Design review of a nanobody against a helix-hairpin-helix protein

The target was a helix-hairpin-helix domain-containing protein from Prolixibacteraceae, possibly a single domain of it. The site took in its N-terminal strand, a glycine-rich loop and the neighboring helices. Structures and changes in binding were all computed, and none was checked by experiment.

Target sequence: MEAKGDDLTKLTGVGPKLAEILVEGGFTSYAEIAAASAEAIQKVLESAGSRYASKDPAPWIEEAKGLA

Starting nanobody (VHH) sequence: QVQLVESGGGSVQAGGSLRLSCAASGVISSINNYGWFRQAPGKQREFVAAINVKTGISYYADSVKGRFTITRDNAKNTMYLQMDSLKPEDTAVYYCNARVLLSGTRVADYWGQGTQVTVSS

In silico complex, binder last:
């Protein structure tokens, strides 16, 4: 067992609820977000509801590369 | 208190297919996501695919999208990774992963021992 997680609220436009959504979808660290396709993150957002489906994950992927 | 056992690894020529299996046991009711990660020689472990237990929605790394498919057997505590159109760069040790939510955004990861996949040209 390995406990881990980065503070995803440091990504621009990611508040506590969106951070929880990303973690529940399987994206728990900057490295994981940086390596993900935008489409993979977008599917997580779509599953969380229409409010999140329109958000663009590309800026988060770019920011995560710098934080990783 | 989660145990994961991978199987199905092996050697295959480029363009071929393999199917990995991961059997879960223990306190499996707490699992939020199942996933596959891989580690090639000289590289860090990287995300490959995941499936969310509640929604059944699958997610893929860009490098495997369209070629790999993650599924769960509804009657068993087993998940699969179907790998098609394999390339030499897919060569790695593949690890089954189970994620449990702890509190806030903290998670606990459980890992299998890994299964070798080798793709030769």
């Amino acid at each position: 067992m390995e406990a881990k997680g980065d503070d995803l609220t440091k990504l621009t436009g990611v508040g506590p609820k969106l951070a929880e959504i990303l973690v529940e979808g399987g994206f728990t660290s900057y490295a994981e977000i940086a390596a993900a396709s935008a489409e993979a993150i977008q599917k997580v957002l779509e599953s969380a509801g229409s409010r999140y489906a329109s958000k663009d994950p590309a800026p988060w992927i770019e920011e995560a590369k710098g934080l990783a | 208190q989660v145990q994961l056992v991978e199987s199905g690894g092996g050697s295959v020529q480029a363009g071929g297919s393999l199917r990995l299996s991961c059997a879960a046991s223990g306190v499996i009711s707490s699992i939020n996501n199942y996933g596959w990660f891989r580690q090639a020689p000289g590289k860090q472990r990287e995300f490959v695919a995941a499936i969310n237990v509640k929604t059944g929605i699958s997610y893929y790394a860009d490098s495997v999208k369209g070629r790999f498919t993650i599924t769960r057997d509804n009657a068993k505590n087993t998940m699969y990774l179907q790998m098609d159109s394999l390339k030499p760069e897919d060569t790695a040790v593949y690890y089954c992963n189970a994620r449990v939510l702890l509190s806030g955004t903290r998670v606990a990861d459980y890992w299998g021992q890994g299964t070798q996949v080798t793709v030769s040209s």

Residues are numbered sequentially along each chain, not by an antibody scheme. In the starting model, the binder's CDR3 ran along the target's strand, pairing backbones with target Glu2 and Lys4, while Asn32 of CDR1 and Asn52 of CDR2 hydrogen bonded to the backbone of target Glu24. Each mutant was made from and compared with the best design so far, called the parent sequence. All mutations were in the binder.

The first mutant carried Asp109→Glu and Tyr110→Asp in CDR3. Asp109 had made a backbone hydrogen bond with target Glu2 and a salt bridge with target Lys4, and Tyr110 had rested on target Met1. Predicted binding was about the same, and the parent sequence stayed. Glu109 kept both interactions but lay near the like charge of target Glu32, while Asp110 still met Met1 and hydrogen bonded to its backbone. An aromatic ring at 110 appeared dispensable.

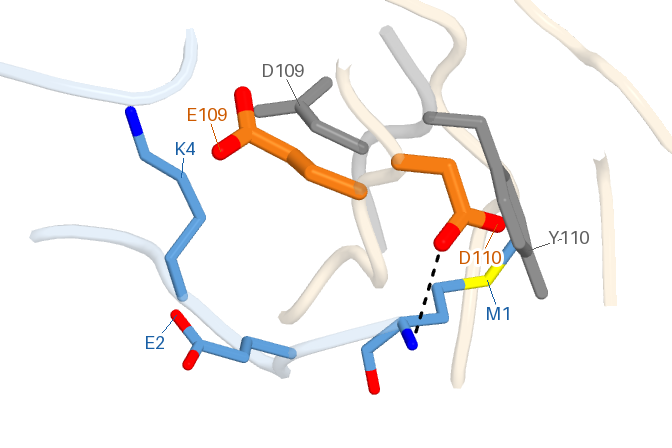
Asp109→Glu and Tyr110→Asp beside target Met1, Glu2 and Lys4, with old side chains gray, new ones orange and target residues blue. Throughout, dashed lines are the polar contacts of just the one model drawn; the text goes by what most predictions agree on, which may be fewer bonds.

Arg106→Leu and Asp109→Asn removed two CDR3 charges, an arginine that grazed target Ala3 and Lys4 and the aspartate paired with that lysine. The mutant scored level with the parent sequence and was not kept. Leu106 settled against Ala3 and Lys4, and Asn109 retained the backbone bond without the salt bridge. Either the bridge was worth little or the new packing offset its loss.

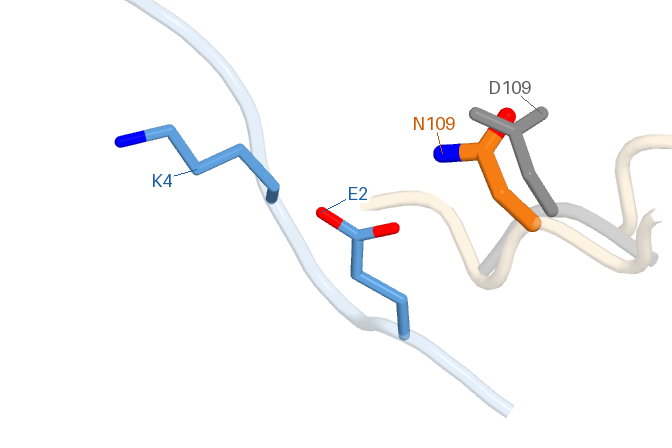
Asp109→Asn beside target Glu2 and Lys4.

In CDR2, Ser58→Pro and Tyr59→Arg replaced a serine that brushed target Lys43 and a tyrosine lying on target Gly25 and Ala40. The calculation showed no real preference, so the parent sequence stood. Pro58 made no lasting contact, and Arg59 leaned on target Phe27, suggesting that the tyrosine's packing was replaceable.

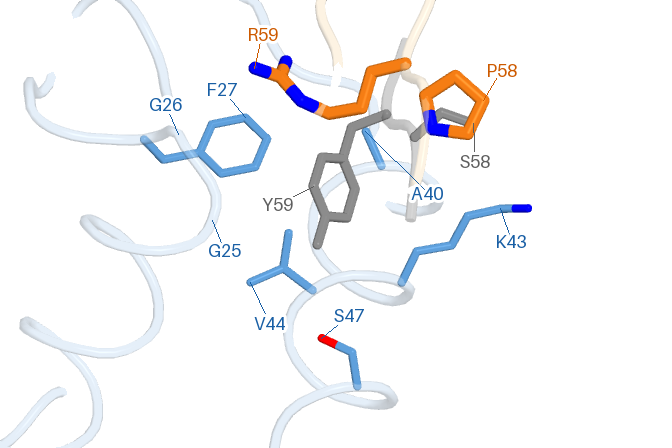
Ser58→Pro and Tyr59→Arg near target Gly25, Phe27, Ala40 and Lys43.

Leu101→Ile, Thr105→Ala and Asp109→Gly came together in CDR3. Leu101 had contacted target Glu24, Thr105 had sat against target Ala19, Glu20 and Val23, and Asp109 had held the target's strand. The result was a predicted loss. The mutant could not be placed reliably on the target, so its contacts were unknown. Reduced packing on the helix or a loop loosened by glycine could have been responsible.

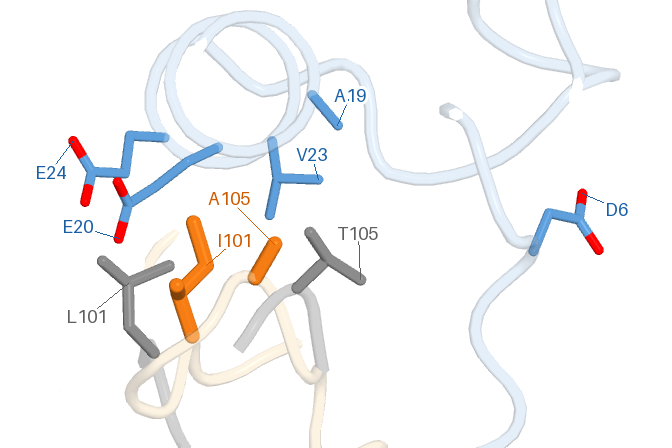
Leu101→Ile and Thr105→Ala near target Ala19, Glu20, Val23 and Glu24.

Gly104→Asp, at a CDR3 residue in faint contact with target Glu20, was then paired with Asp109→Gly at the target's strand. This mutant scored below the parent sequence, with no dependable model of the complex. Asp104 may have been repelled by Glu20, though the glycine shared with the previous mutant was also a suspect.

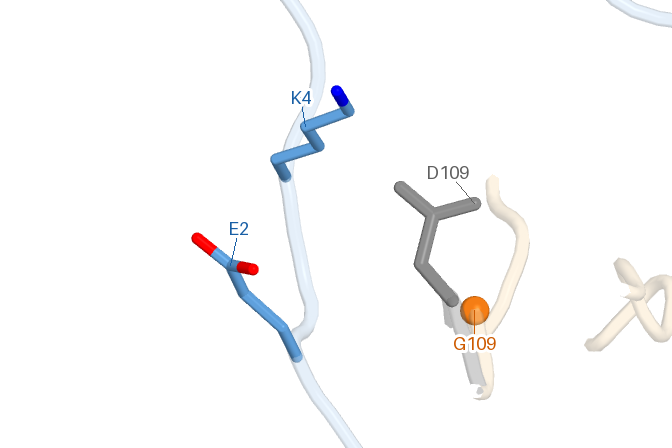
Asp109→Gly, overlaid on the parent sequence's pose, beside target Glu2 and Lys4.

The next mutant combined Asn33→Asp in CDR1 with Arg99→Trp and Tyr110→Lys in CDR3. Asn33 had skimmed target Val23 through Gly26, and Tyr110 had covered target Met1. Arg99, although near the positive target Lys4, had hydrogen bonded to the backbone of target Gly26 and formed a salt bridge with target Glu32. The set was disfavored by the calculation, and its placement was uncertain. Tryptophan cannot form that salt bridge, which offered one plausible cause.

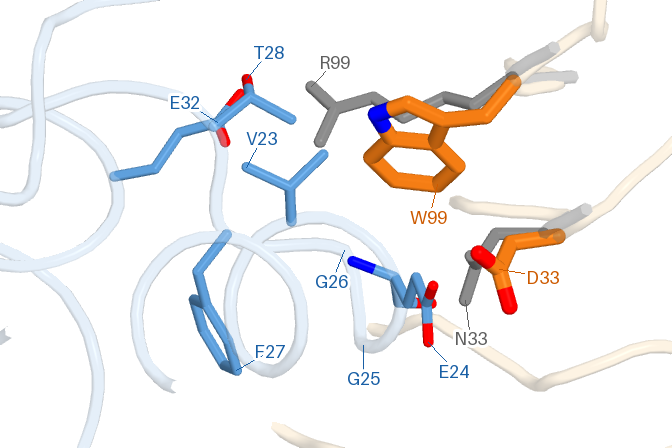
Arg99→Trp and Asn33→Asp, overlaid on the parent sequence's pose, near target Val23 through Thr28 and Glu32.

Ile28→Thr, Asn52→Ser and Asp109→Asn changed one residue in each CDR. Ile28 had no stable contact, Asn52 had bonded to the backbone of target Glu24, and Asp109 had engaged target Glu2 and Lys4. Predicted binding hardly moved, and the mutations were dropped. Thr28 of the binder stayed clear of the target, while Ser52 and Asn109 kept only marginal contacts. The polar interactions given up therefore seemed inessential.

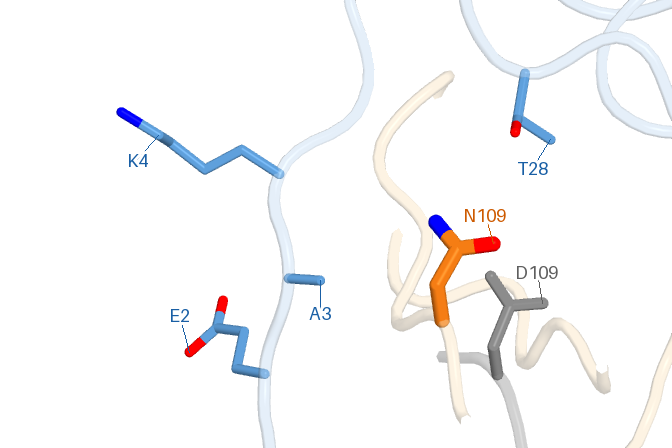
Asp109→Asn near target Glu2, Ala3, Lys4 and Thr28.

Ile57→Leu in CDR2 was tried with Arg99→Tyr and Ala108→Thr in CDR3. Ile57 had only just reached target Ser47, Arg99 had linked target Gly26 and Glu32, and Ala108 had touched target Met1. Predicted binding was weaker. No trustworthy arrangement emerged, but an aromatic residue had again displaced the arginine and its charge.

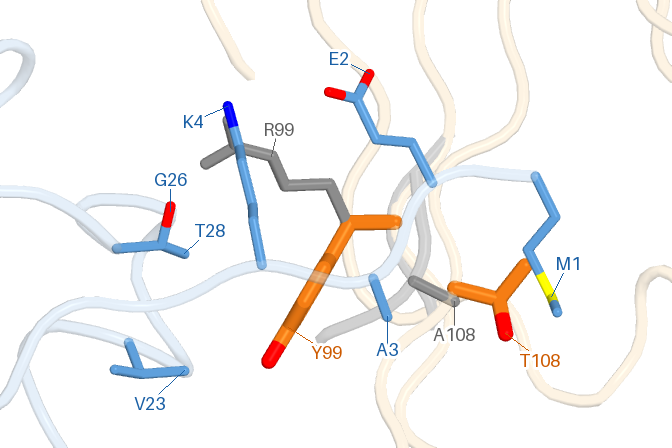
Arg99→Tyr and Ala108→Thr, overlaid on the parent sequence's pose, near target Met1, Lys4, Gly26 and Thr28.

Ile57→Phe, Leu101→Asp and Arg106→Gly altered the leucine lying on target Glu24 and two peripheral residues, Ile57 by target Ser47 and Arg106 by target Ala3 and Lys4. The mutant scored below the parent sequence and had no well-defined position on the target. An aspartate beside Glu24 would be expected to repel it, although the other two mutations could have contributed.

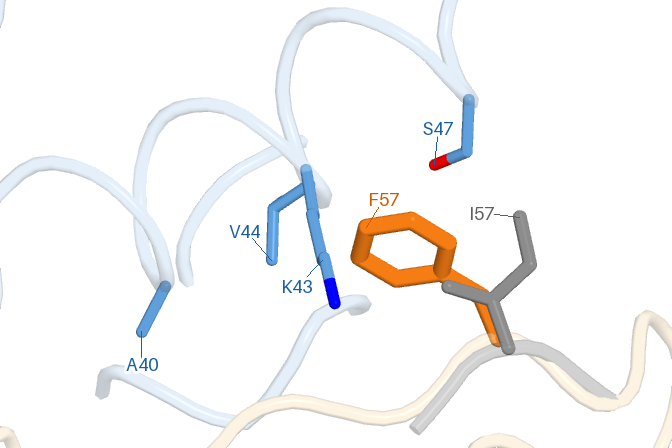
Ile57→Phe, overlaid on the parent sequence's pose, near target Ala40, Lys43, Val44 and Ser47.

Ile57→Asn and Arg99→Tyr revisited the light contact with target Ser47 and the salt bridge to target Glu32. This brought a predicted loss, again without a reliable complex. Every mutant that put an aromatic residue at 99 had now fared worse, whatever accompanied it. That pointed to a need for Arg99, though it was never mutated alone.

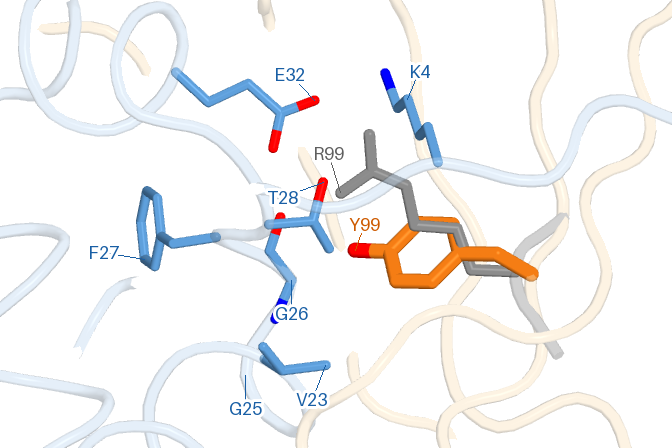
Arg99→Tyr, overlaid on the parent sequence's pose, near target Lys4, Gly26, Thr28 and Glu32.

Asn52→His, Val107→Tyr and Asp109→Glu enlarged three residues that bonded to the target's backbone, at Glu24, Lys4 and Glu2 respectively. Val107 in CDR3 had also packed against target Lys4 and Thr28. There was no clear predicted gain or loss, and the parent sequence remained. His52 and Tyr107 kept their hydrogen bonds and added packing, Tyr107 reaching target Gly5, while Glu109 kept only the salt bridge. There seemed to be room for larger side chains, but little reward.

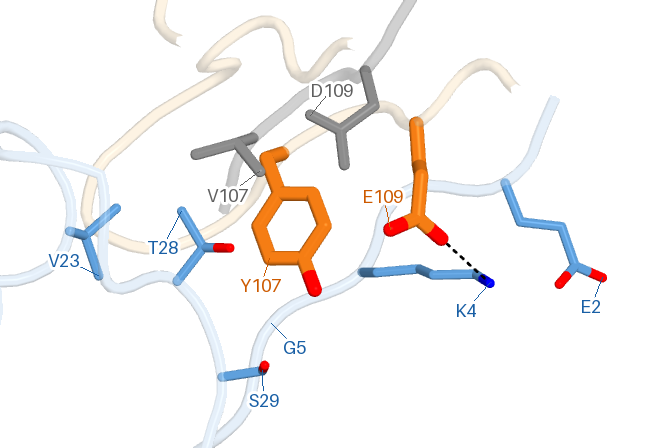
Val107→Tyr and Asp109→Glu near target Glu2, Lys4, Gly5 and Thr28.

Thr55→Phe, at a CDR2 position with no persistent contact, was combined with Asn52→Ser and Asp109→Asn, which replaced partners of target Glu24 and the target's strand. The mutant scored about even with the parent sequence and was set aside. Phe55 spread across target Glu24, Gly25, Val44, Ser47 and Ala48, and binder Lys54 formed a salt bridge with Glu24. However, the polar bonds at 52 and 109 disappeared, as did the packing of Leu101, so gains and losses may have canceled.

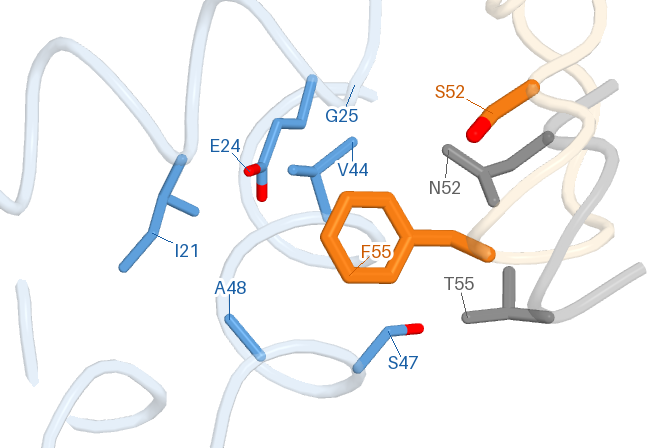
Thr55→Phe and Asn52→Ser near target Glu24, Gly25, Val44, Ser47 and Ala48.

Thr55→Tyr and Ile57→Leu changed only CDR2, where the threonine had no regular partner and the isoleucine grazed target Ser47. The predicted gain was large, and this mutant became the parent sequence. Tyr55 covered the same patch as Phe55 had and hydrogen bonded to target Glu24, while Leu57 packed against target Lys43 and Val44. Binder Asn52 also gained a bond to the backbone of target Gly25. Burying the surface between the target's loop and helix probably explained the gain, but the credit could not be divided between the two mutations.

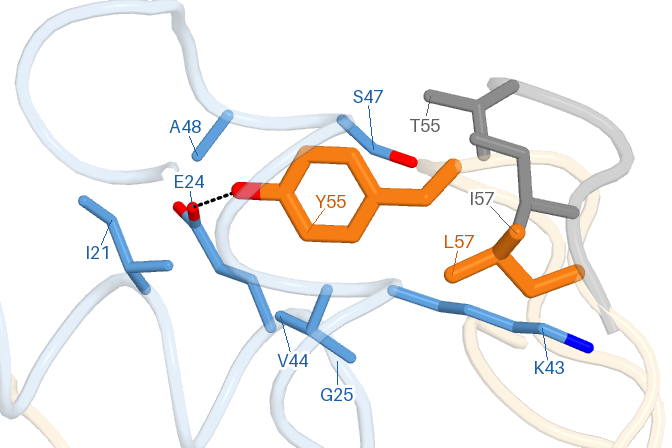
Thr55→Tyr and Ile57→Leu near target Glu24, Gly25, Lys43, Val44, Ser47 and Ala48.

On that background came Asn33→Asp, Gly104→Asn and Asp109→Asn. Asn33 had lightly touched target Gly25 and Gly26, Gly104 had no consistent contact, and Asp109 still formed its salt bridge with target Lys4. The calculation favored the mutant, and all three mutations were carried forward. The new side chains made only glancing contacts, but binder Thr105 gained a backbone bond with target Gly5 and packing on target Asp7. The contacts did not clearly explain the improvement. Both the Lys4 salt bridge and the Tyr55 hydrogen bond were lost, suggesting that neither was required.

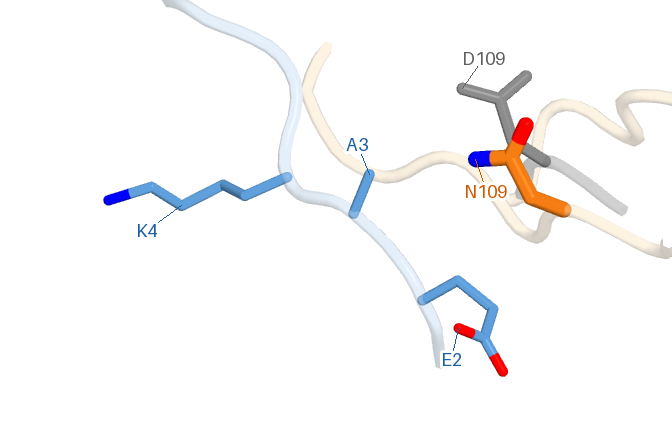
Asp109→Asn beside target Glu2, Ala3 and Lys4.

Asn52→Ile, Tyr59→Pro and Arg106→Leu followed. Asn52 had bonded to the backbone of target Glu24 and Gly25, Tyr59 had bonded to that of Gly25 while resting on target Phe27 and Ala40, and Arg106 had brushed target Gly5. Predicted binding was stronger, making this the new parent sequence. Ile52 lay against Gly25, Pro59 withdrew from contact, and Leu106 packed against target Ala3 and Lys4. Binder Arg99 added a hydrogen bond to target Thr28. Nonpolar packing may have outweighed the lost bonds, although Leu106 had made the same contacts in an earlier mutant without a gain.

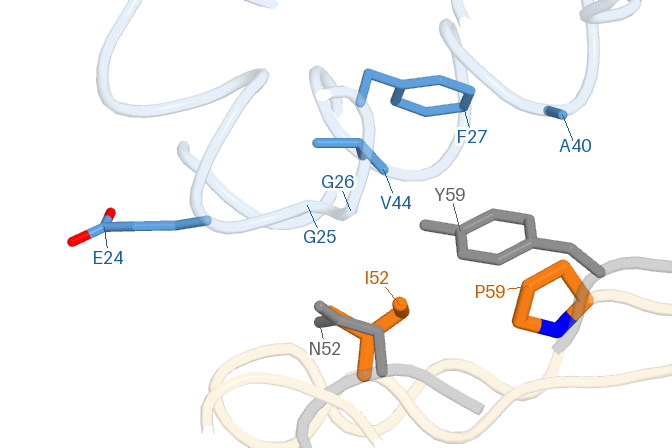
Asn52→Ile and Tyr59→Pro near target Glu24, Gly25, Phe27 and Ala40.

Tyr55→Lys and Val107→Glu placed charges in CDR2 and CDR3. Tyr55 had covered the patch around target Gly25 and Val44, and Val107 had paired backbones with target Lys4 while touching target Thr28. The mutant scored far below the parent sequence, and no credible complex was obtained. Lysine probably could not replace the ring's flat packing surface, and Glu107 may have been repelled by target Glu32. Either could have dominated.

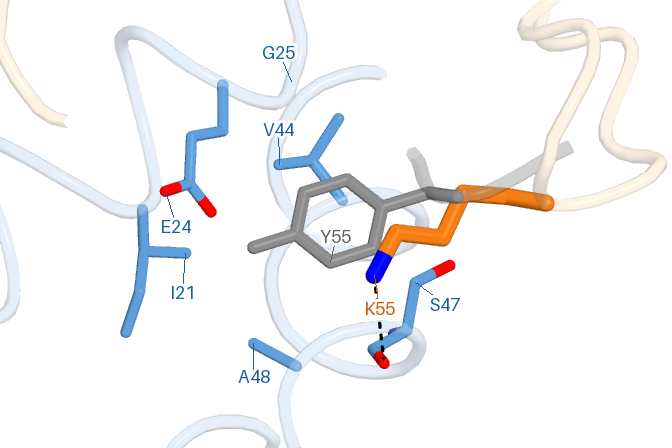
Tyr55→Lys near target Glu24, Gly25, Val44, Ser47 and Ala48.

Thr105→Asn, Val107→Lys and Tyr110→Ser all lay in CDR3, where Thr105 had contacted target Asp6 and Asp7, Val107 target Lys4 and Thr28, and Tyr110 target Met1. The outcome was a large predicted loss. Lys107 gained a salt bridge with target Glu32, but its backbone partner shifted from Lys4 to target Ala3, and Asn105 paired with target Gly5. Binder Ala108 and Ser110 no longer held Met1, and Asn109 lost a backbone bond to target Glu2. CDR3 seemed to have slipped along the strand, at a cost the new salt bridge did not repay.

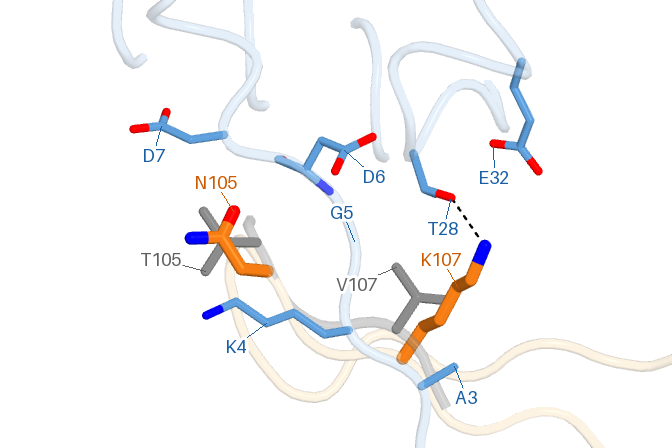
Val107→Lys and Thr105→Asn near target Ala3 through Asp7, Thr28 and Glu32.

The best design thus carried Asn33→Asp, Asn52→Ile, Thr55→Tyr, Ile57→Leu, Tyr59→Pro, Gly104→Asn, Arg106→Leu and Asp109→Asn. It scored far above the start in predicted binding, and its interface was modelled with confidence.

Final sequence: QVQLVESGGGSVQAGGSLRLSCAASGVISSINDYGWFRQAPGKQREFVAAIIVKYGLSPYADSVKGRFTITRDNAKNTMYLQMDSLKPEDTAVYYCNARVLLSNTLVANYWGQGTQVTVSS

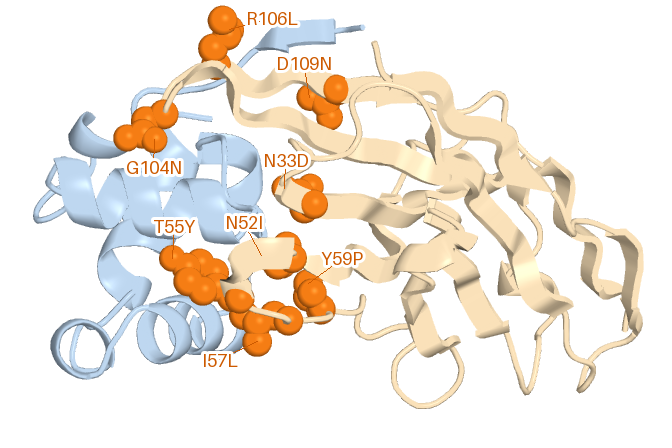
The whole final complex, with the target pale blue, the binder pale orange and side chains that differ from the start as orange spheres.

Overall, the predictions favored a binder that covered the target's loop and adjoining helix with CDR2 while holding its N-terminal strand with CDR3. The largest gain came with tyrosine at binder position 55 and leucine at 57 together, over target Gly25, Val44 and their neighbors. Around target Glu24 and Gly25, the best design placed nonpolar Ile52 and Leu101, a hydrogen bond from Asn32 and a salt bridge from Lys54. Arginine appeared to be preferred at 99, where it reached target Gly26, Thr28 and Glu32. Along the strand, the favored arrangement had Thr105, Leu106, an uncharged residue at 107 paired with the backbone of target Lys4, and continued contact with target Met1. Position 109 accepted Asp, Glu or Asn.

The predictions disfavored mutants with an aromatic residue at 99, glycine at 106 or 109, an acid at 101 or 104, a replacement for Thr105, lysine at 55, or either charge at 107, though each was seen only alongside other mutations. Added salt bridges were a poor guide to predicted binding, which tended to favor broader packing with the CDR3 backbone kept in register.